# Changing a minibinder against a bacterial T9SS sorting domain

The target is a bacterial T9SS type A sorting domain-containing protein.

Target sequence: MPTEYKLEQNYPNPFNPSTIISYQLPKAGNVTLKVFDVLGREVATLVDEFRTAGSYEVEFNPASSIKNPASGIYFYQLKAGEFVETKKMLLLK

Starting minibinder: MEEYSEEEIKETIEAIFSLLKKAGLGEQQDGTQKWFHLLLEDLDDEEKELFIESFIEVVRQALDEFDIEDKEDLDEIESANDYLYEIVQENR

In silico complex, binder last:
Amino acid sequence: MPTEYKLEQNYPNPFNPSTIISYQLPKAGNVTLKVFDVLGREVATLVDEFRTAGSYEVEFNPASSIKNPASGIYFYQLKAGEFVETKKMLLLK
Amino acid sequence: MEEYSEEEIKETIEAIFSLLKKAGLGEQQDGTQKWFHLLLEDLDDEEKELFIESFIEVVRQALDEFDIEDKEDLDEIESANDYLYEIVQENR
């Protein structure tokens, strides 16, 4: 059972075509995990629901959410209660 | 060859962000401009190059997808983005 919020670095990174994003929740609550491009535009919502405490993994495949996804840097941000953390990931086609 | 300063590239990117924000693109709850500055300080030279290339392409895609009402602002964004493209091509 996790004791702290944590957003892990995606793996693989760099990735092609997809990657796994892992995170931990020490308690239940509403969770969002969103992906942003270099302009700061939200290009995907991977999680937007209530989650219990635990460890989670979610797959991100840009082709599922983005038309003609650009190679380069993307950002993913976990929000769970007051916990907010952003990390970067690199798509290499 | 490397006559363009990193500061000039940074200023051009910031100008594009400002115009996009004015047009309602890239205006997000998190303040897009602030995290861009933090990113540049965290990136190594290779990552900075990849960021610039990604930025150019994503701006072009955004302009194709979004109908910017102010045509003068649209022209300015396109010109600035083309300038970034020219710099990148000259360094190859």

Every structure and effect described here came from a prediction model, and real binding may differ.

## Phe17→Glu

Our first mutant, Phe17→Glu, was predicted to bind more weakly than the starting design, which remained the reference. Phe17, in the binder's first helix, had rested against Leu39 in a target loop. With glutamate there, the model could not place the binder confidently. A charge was probably a poor partner for that greasy side chain.

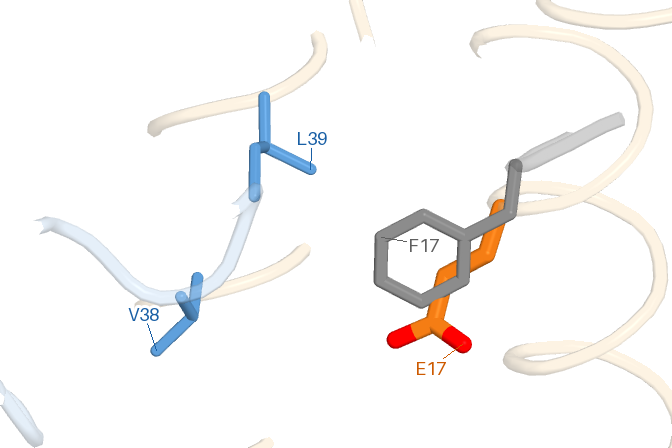
Phe17→Glu beside target Val38 and Leu39, with the old side chain gray, the new one orange and target residues blue. These views use one predicted model apiece and draw its polar contacts as dashes; some don't hold up in repeat predictions, and the text doesn't count them.

## Ser54→Gln

Ser54→Gln left the modelled interaction about as strong as before. In the binder's third helix, serine had touched target Val38. The longer glutamine also reached Gly72 and Ile73 and hydrogen-bonded to the Ile73 backbone. These extra contacts brought no clear gain, so the reference stayed.

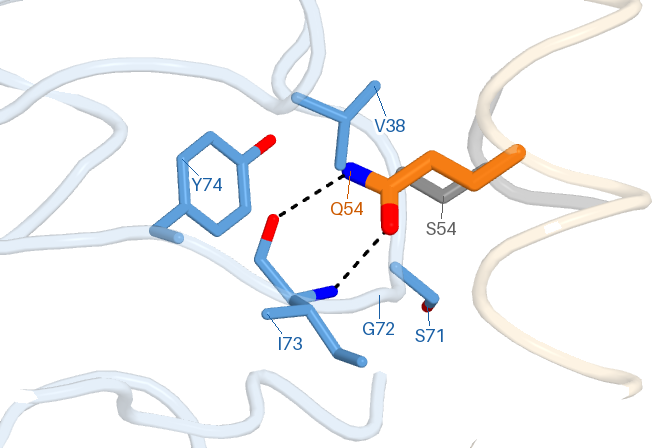
Ser54→Gln with target Val38, Gly72 and Ile73.

## Gly26→Asp/Gln61→Tyr

The calculation disfavored Gly26→Asp/Gln61→Tyr. Binder Gly26, in a loop, had made no steady contact, while Gln61 in the third helix had hydrogen-bonded to the backbone of target Asn68. The mutant had no reliable pose. Losing that bond may have mattered, but we could not separate the two changes.

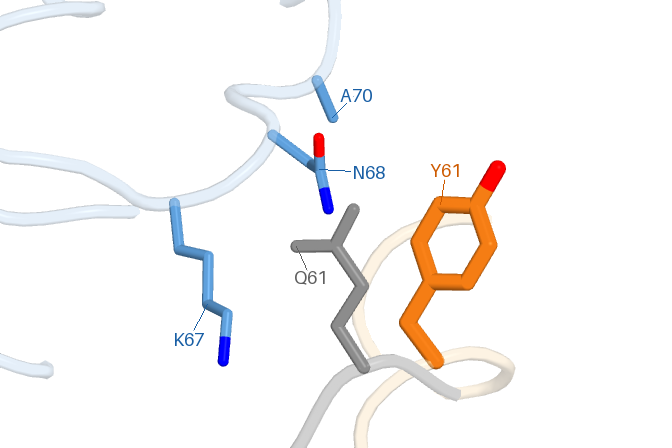
Gln61→Tyr near target Lys67, Asn68 and Ala70.

## Glu57→Val

Glu57→Val made essentially no difference to the score, and the reference was kept. Glutamate, in the third helix, had lain against target Ala70, which the shorter valine only grazed. Apparently neither that contact nor the charge contributed much.

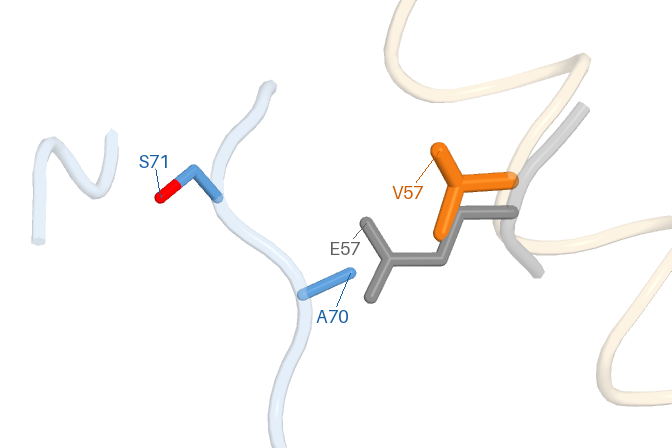
Glu57→Val next to target Ala70 and Ser71.

## Ser54→Leu

With Ser54→Leu, predicted binding became far weaker. Serine's contact with target Val38 gave way to an uncertain placement of the whole binder. Remember that glutamine had been tolerated here, so size alone was an unlikely cause. Leucine branches earlier and cannot hydrogen-bond through its side chain, which may have suited the nearby target backbone poorly.

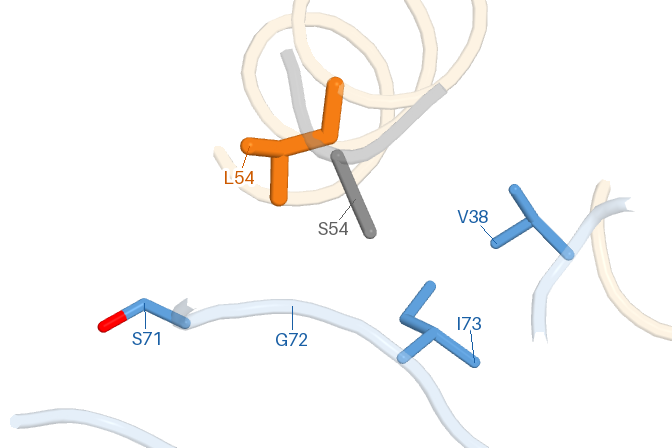
Ser54→Leu among target Val38, Gly72 and Ile73.

## Leu20→Phe/Glu47→Ile/Ala62→Leu

The mutant Leu20→Phe/Glu47→Ile/Ala62→Leu was far inferior by the score. Leu20 in the first helix had contacted target Leu39. In the third helix, Glu47 had met target Lys88, and Ala62 had brushed Leu39 and Arg41. No dependable complex emerged. Crowding around target Leu39 and the loss of an acid beside the lysine were both plausible causes.

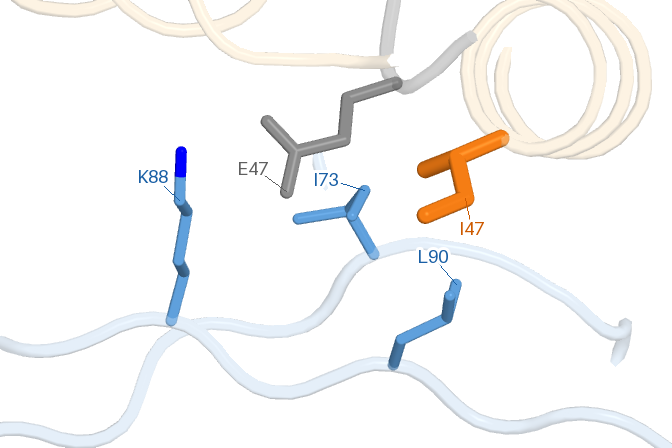
Glu47→Ile near target Ile73, Lys88 and Leu90.

## Leu50→Tyr

The calculation had no real preference between Leu50→Tyr and the reference, which stayed. From the third helix, leucine had touched target Leu90, and the tyrosine ring spread across Ile73, Leu90 and Leu92. This hydrophobic patch seemed to have room for a ring without rewarding it.

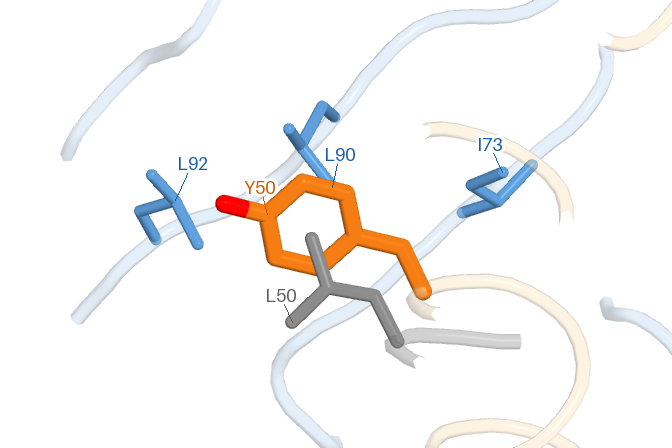
Leu50→Tyr against target Ile73, Leu90 and Leu92.

## Phe17→Arg/Phe51→Trp/Glu57→Asp

The modelled interaction got weaker with Phe17→Arg/Phe51→Trp/Glu57→Asp. The original residues had contacted target Leu39, Val38 and Ala70, respectively, whereas the mutant's position was unresolved. Another charge at binder position 17 was a natural suspect, although the bulkier ring at 51, in the third helix, could also have interfered.

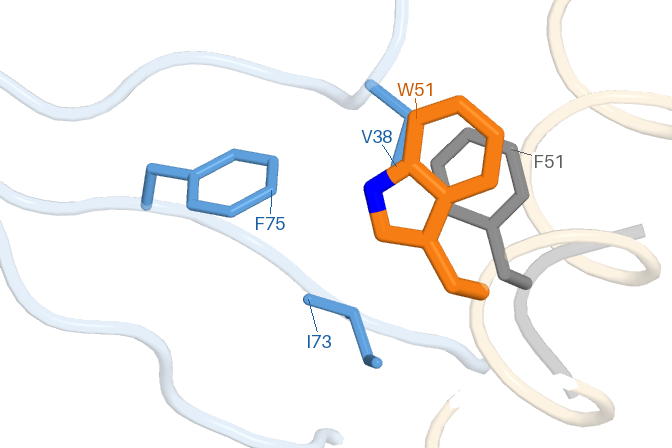
Phe51→Trp beside target Val38, Ile73 and Phe75.

## Glu47→Arg

On its own, Glu47→Arg was disfavored by the calculation. Glutamate had sat against target Lys88, and with arginine the model found no convincing arrangement. The change put one positive charge near another, so repulsion was the simplest reading.

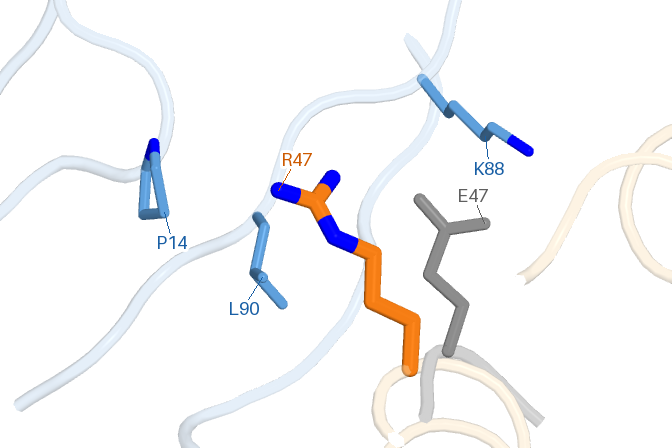
Glu47→Arg with target Pro14, Lys88 and Leu90.

## Ser54→Asn/Ala62→Glu/Glu76→Lys

Weaker binding was also predicted for Ser54→Asn/Ala62→Glu/Glu76→Lys. Binder Ser54 had contacted target Val38, Ala62 had skimmed Leu39 and Arg41, and Glu76 in the fourth helix had no stable partner on the target. The mutant could not be docked with confidence, leaving no contacts to tell us which change was responsible.

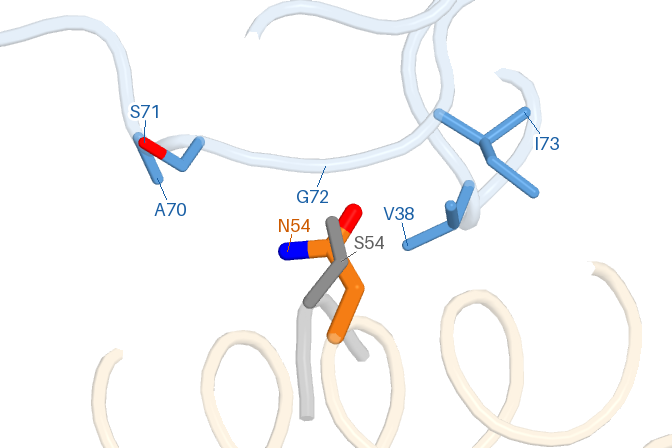
Ser54→Asn near target Val38, Gly72 and Ile73.

## Phe17→Leu/Leu43→Met/Ser54→Gln

Phe17→Leu/Leu43→Met/Ser54→Gln was predicted to bind more tightly and became the reference. Binder Leu17 preserved the hydrophobic contact with target Leu39. Met43, in a binder loop, kept leucine's contact with target Lys88 and also reached Phe75. Gln54 again hydrogen-bonded to the backbone of target Ile73. Since glutamine alone had been neutral, the gain presumably needed at least one of the other changes.

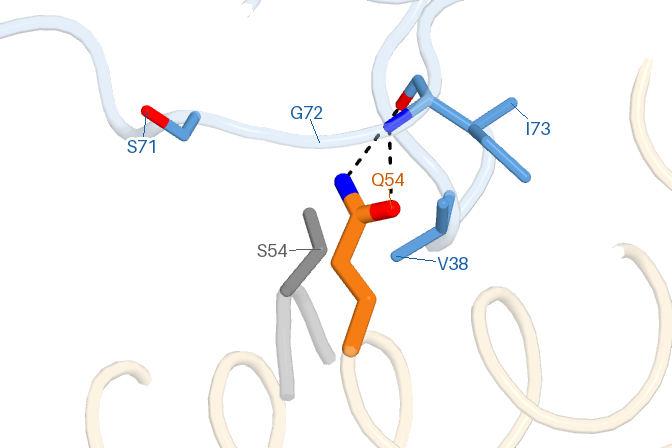
Ser54→Gln alongside target Val38, Ser71, Gly72 and Ile73.

## Gln29→Glu/Leu39→Met/Val58→His

The calculation favored Gln29→Glu/Leu39→Met/Val58→His, and all three changes were carried forward. The binder's own Leu39, in its second helix, had no steady contact in the reference, but methionine lay across target Phe75, Thr86, Lys87 and Lys88. Its flexible chain plausibly fitted that strand surface well.

In the third helix, His58 retained valine's contacts with target Val38 and Leu39 and added Asp37. Loop residue 29 lost its slight touch on target Leu39, and binder Leu50 left target Leu90. No change was tested alone, so the credit stayed with the set.

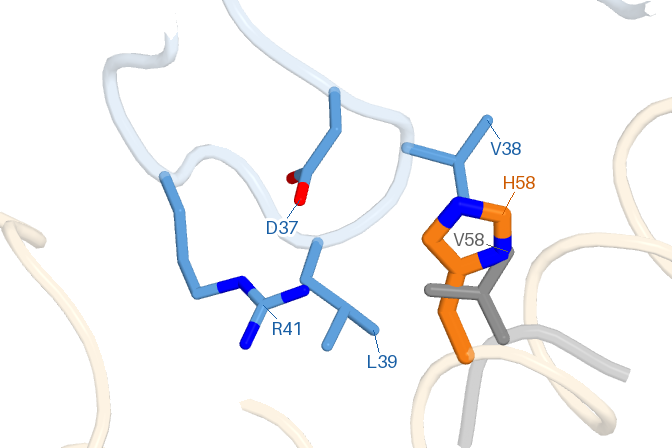
Val58→His beside target Asp37, Val38, Leu39 and Arg41.

## Leu25→Met/Glu47→Pro/Ala62→Leu

Leu25→Met/Glu47→Pro/Ala62→Leu made the modelled interaction much weaker. Binder Glu47 had by now formed a salt bridge with target Lys88. Loop residue Leu25 had only grazed target Arg41, as Ala62 had Leu39 and Arg41. The mutant settled into no trustworthy pose. Proline removed the charge and may have disturbed the third helix, though the larger residue at 62 was also a candidate.

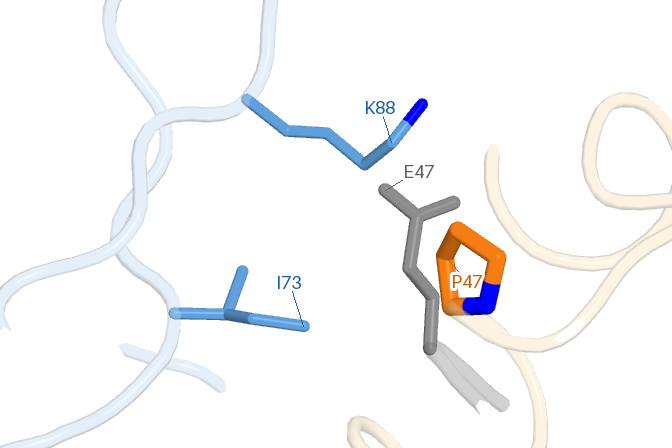
Glu47→Pro near target Ile73 and Lys88.

## Glu47→Ser/Val59→Thr

By the score, Glu47→Ser/Val59→Thr was inferior to the reference. Serine gave up the salt bridge to target Lys88 and scarcely reached Ile73. Thr59, in the third helix, brushed target Leu39 just as valine had. Elsewhere, binder Leu38 picked up target Thr86, while binder Met39 lost Phe75 and Thr86. The result fitted a need for the acid at 47, without isolating it.

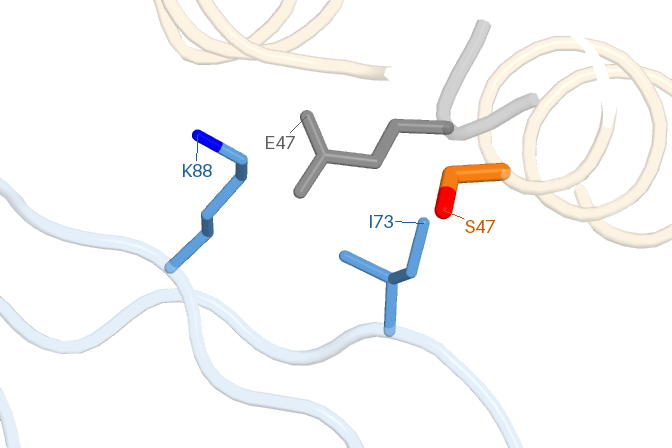
Glu47→Ser with target Ile73 and Lys88.

## Glu27→Lys/Phe36→Met

The modelled interaction got stronger with Glu27→Lys/Phe36→Met, our next reference. Loop residue 27 stayed at the margin, lightly touching target Gly40, Glu42 and now Arg41, but its charge became complementary to Glu42. In the second helix, Phe36 had contacted target Val38, Leu39, Gly40 and Phe75, and methionine kept only Phe75.

Meanwhile, binder Glu29 gained a salt bridge to target Lys34. Better charge pairing may have outweighed the lost packing, or the slimmer methionine may have let the binder settle.

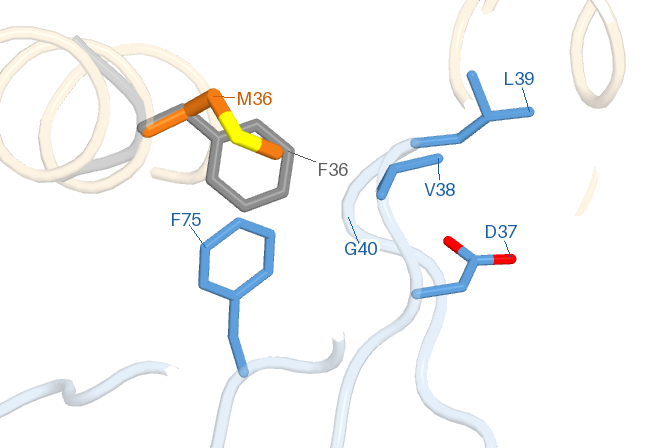
Phe36→Met near target Val38, Leu39, Gly40 and Phe75.

## Ile13→Ala/Glu29→Arg

Ile13→Ala/Glu29→Arg was strongly disfavored by the calculation. Binder Glu29 had paired with target Lys34 and leaned on Phe36, despite the like charge of Glu42 nearby. Arginine held none of these contacts. Binder Trp35 also lost target Thr86, and Met39 lost Lys87. Charge reversal offered a likely explanation, but Ile13→Ala, which made no steady target contact before or after, could have loosened the first helix's packing within the binder.

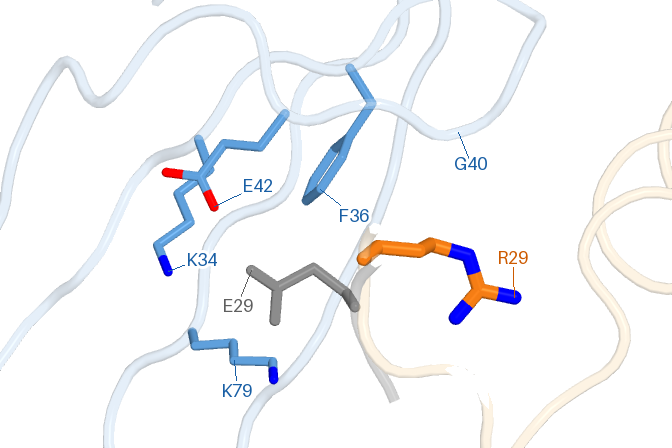
Glu29→Arg among target Lys34, Phe36, Glu42 and Lys79.

## Leu17→Ile/Met39→Leu/Phe51→Tyr

For Leu17→Ile/Met39→Leu/Phe51→Tyr, predicted binding was weaker. Binder Ile17 hardly reached target Leu39, where leucine had rested. At binder position 39, leucine kept target Phe75 and Thr86 but lost Lys87 and Lys88, and binder Met36 slipped off Phe75. Tyr51 preserved the ring's contacts with target Val38 and Phe75 and added a hydrogen bond to the Val38 backbone. That bond apparently could not make up for the thinner packing.

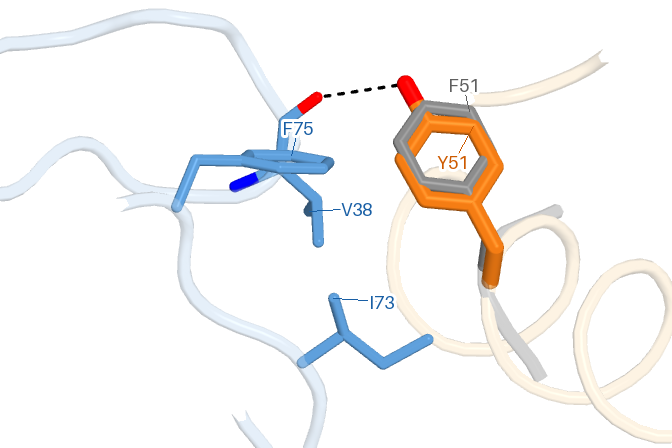
Phe51→Tyr beside target Val38, Ile73 and Phe75.

## Gly26→Ile

Gly26→Ile was superior by the score and took over as the reference. Glycine had only skimmed target Arg41, whereas isoleucine packed against it, plausibly using the hydrocarbon part of the arginine. Binder Met36 moved from target Phe75 to Leu39 and Gly40, while binder Leu20 lost Leu39 and Trp35 lost Gly40. Here we could credit a single change, though it may have worked partly through that rearrangement.

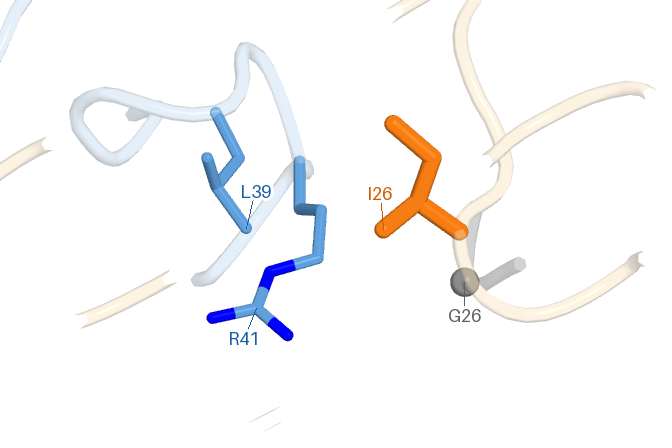
Gly26→Ile next to target Leu39 and Arg41.

## Leu38→Pro/Leu50→Ile/Ala62→Leu

Leu38→Pro/Leu50→Ile/Ala62→Leu was predicted to bind far more weakly. Binder position 38 had no steady contact either way, but proline may have distorted the second helix. Ile50 kept target Ile73 and added Leu90, Leu62 came into light contact with target Leu39 and Arg41, and binder Phe55 gained Val38.

Against that, binder Glu29 lost its salt bridges to target Lys34 and Lys79, and Gln54 no longer packed against Ile73. Notice that every mutant containing Ala62→Leu fared much worse, although always alongside other changes.

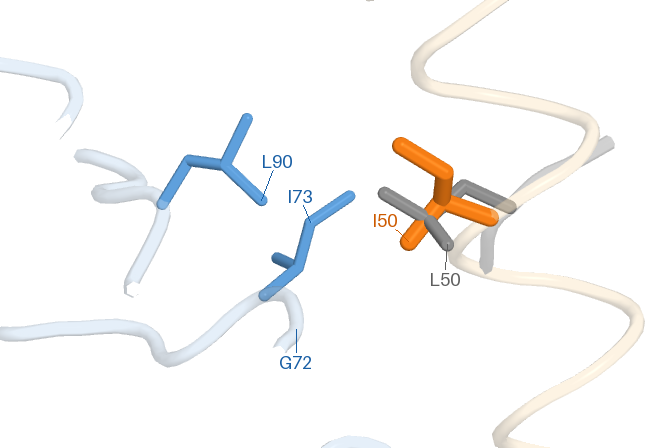
Leu50→Ile near target Gly72, Ile73 and Leu90.

## What this target wants from a binder

The best design was the reference reached with Gly26→Ile. It was far superior to the start by the score, and its interface was confidently predicted.

Final sequence: MEEYSEEEIKETIEAILSLLKKAGLIKQEDGTQKWMHLMLEDMDDEEKELFIEQFIEHVRQALDEFDIEDKEDLDEIESANDYLYEIVQENR

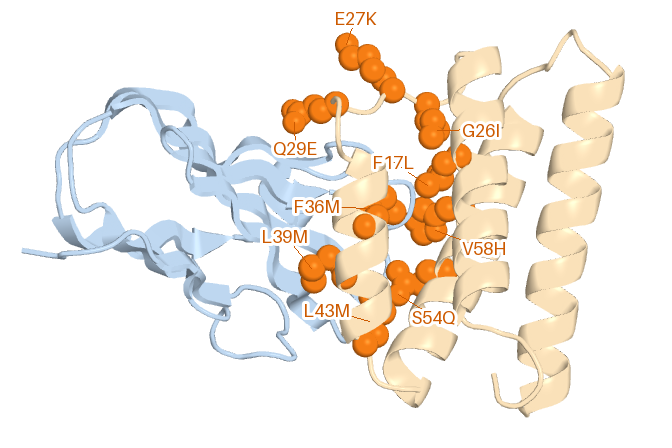
The final complex, with the target pale blue, the binder pale orange and side chains that differ from the start as orange spheres.

The predictions favored a largely hydrophobic cover over the target loop from Val38 to Arg41, supplied by binder Leu17, Ile26, Thr32, Met36, Phe51, Phe55 and His58. On the neighboring strands, they favored binder Trp35 and the flexible Met39 and Met43 around target Phe75 and the stretch from Thr86 to Lys88. Most of these residues were either untested or changed in groups, and only Ile26 gave a gain on its own.

Around that core, the favored design placed acids opposite lysines, with binder Glu29 facing target Lys34 and Lys79, and Glu47 facing Lys88. Binder Gln28 and Gln54 hydrogen-bonded to the target backbone at Leu39 and Ile73. Positions 50 and 57 each tolerated a quite different side chain.

The clearest things to avoid, by these predictions, were glutamate at binder position 17, arginine at 47 and leucine at 54. Combined changes also cast doubt on arginine at 17 or 29, larger residues at 62 and prolines in the contacting helices.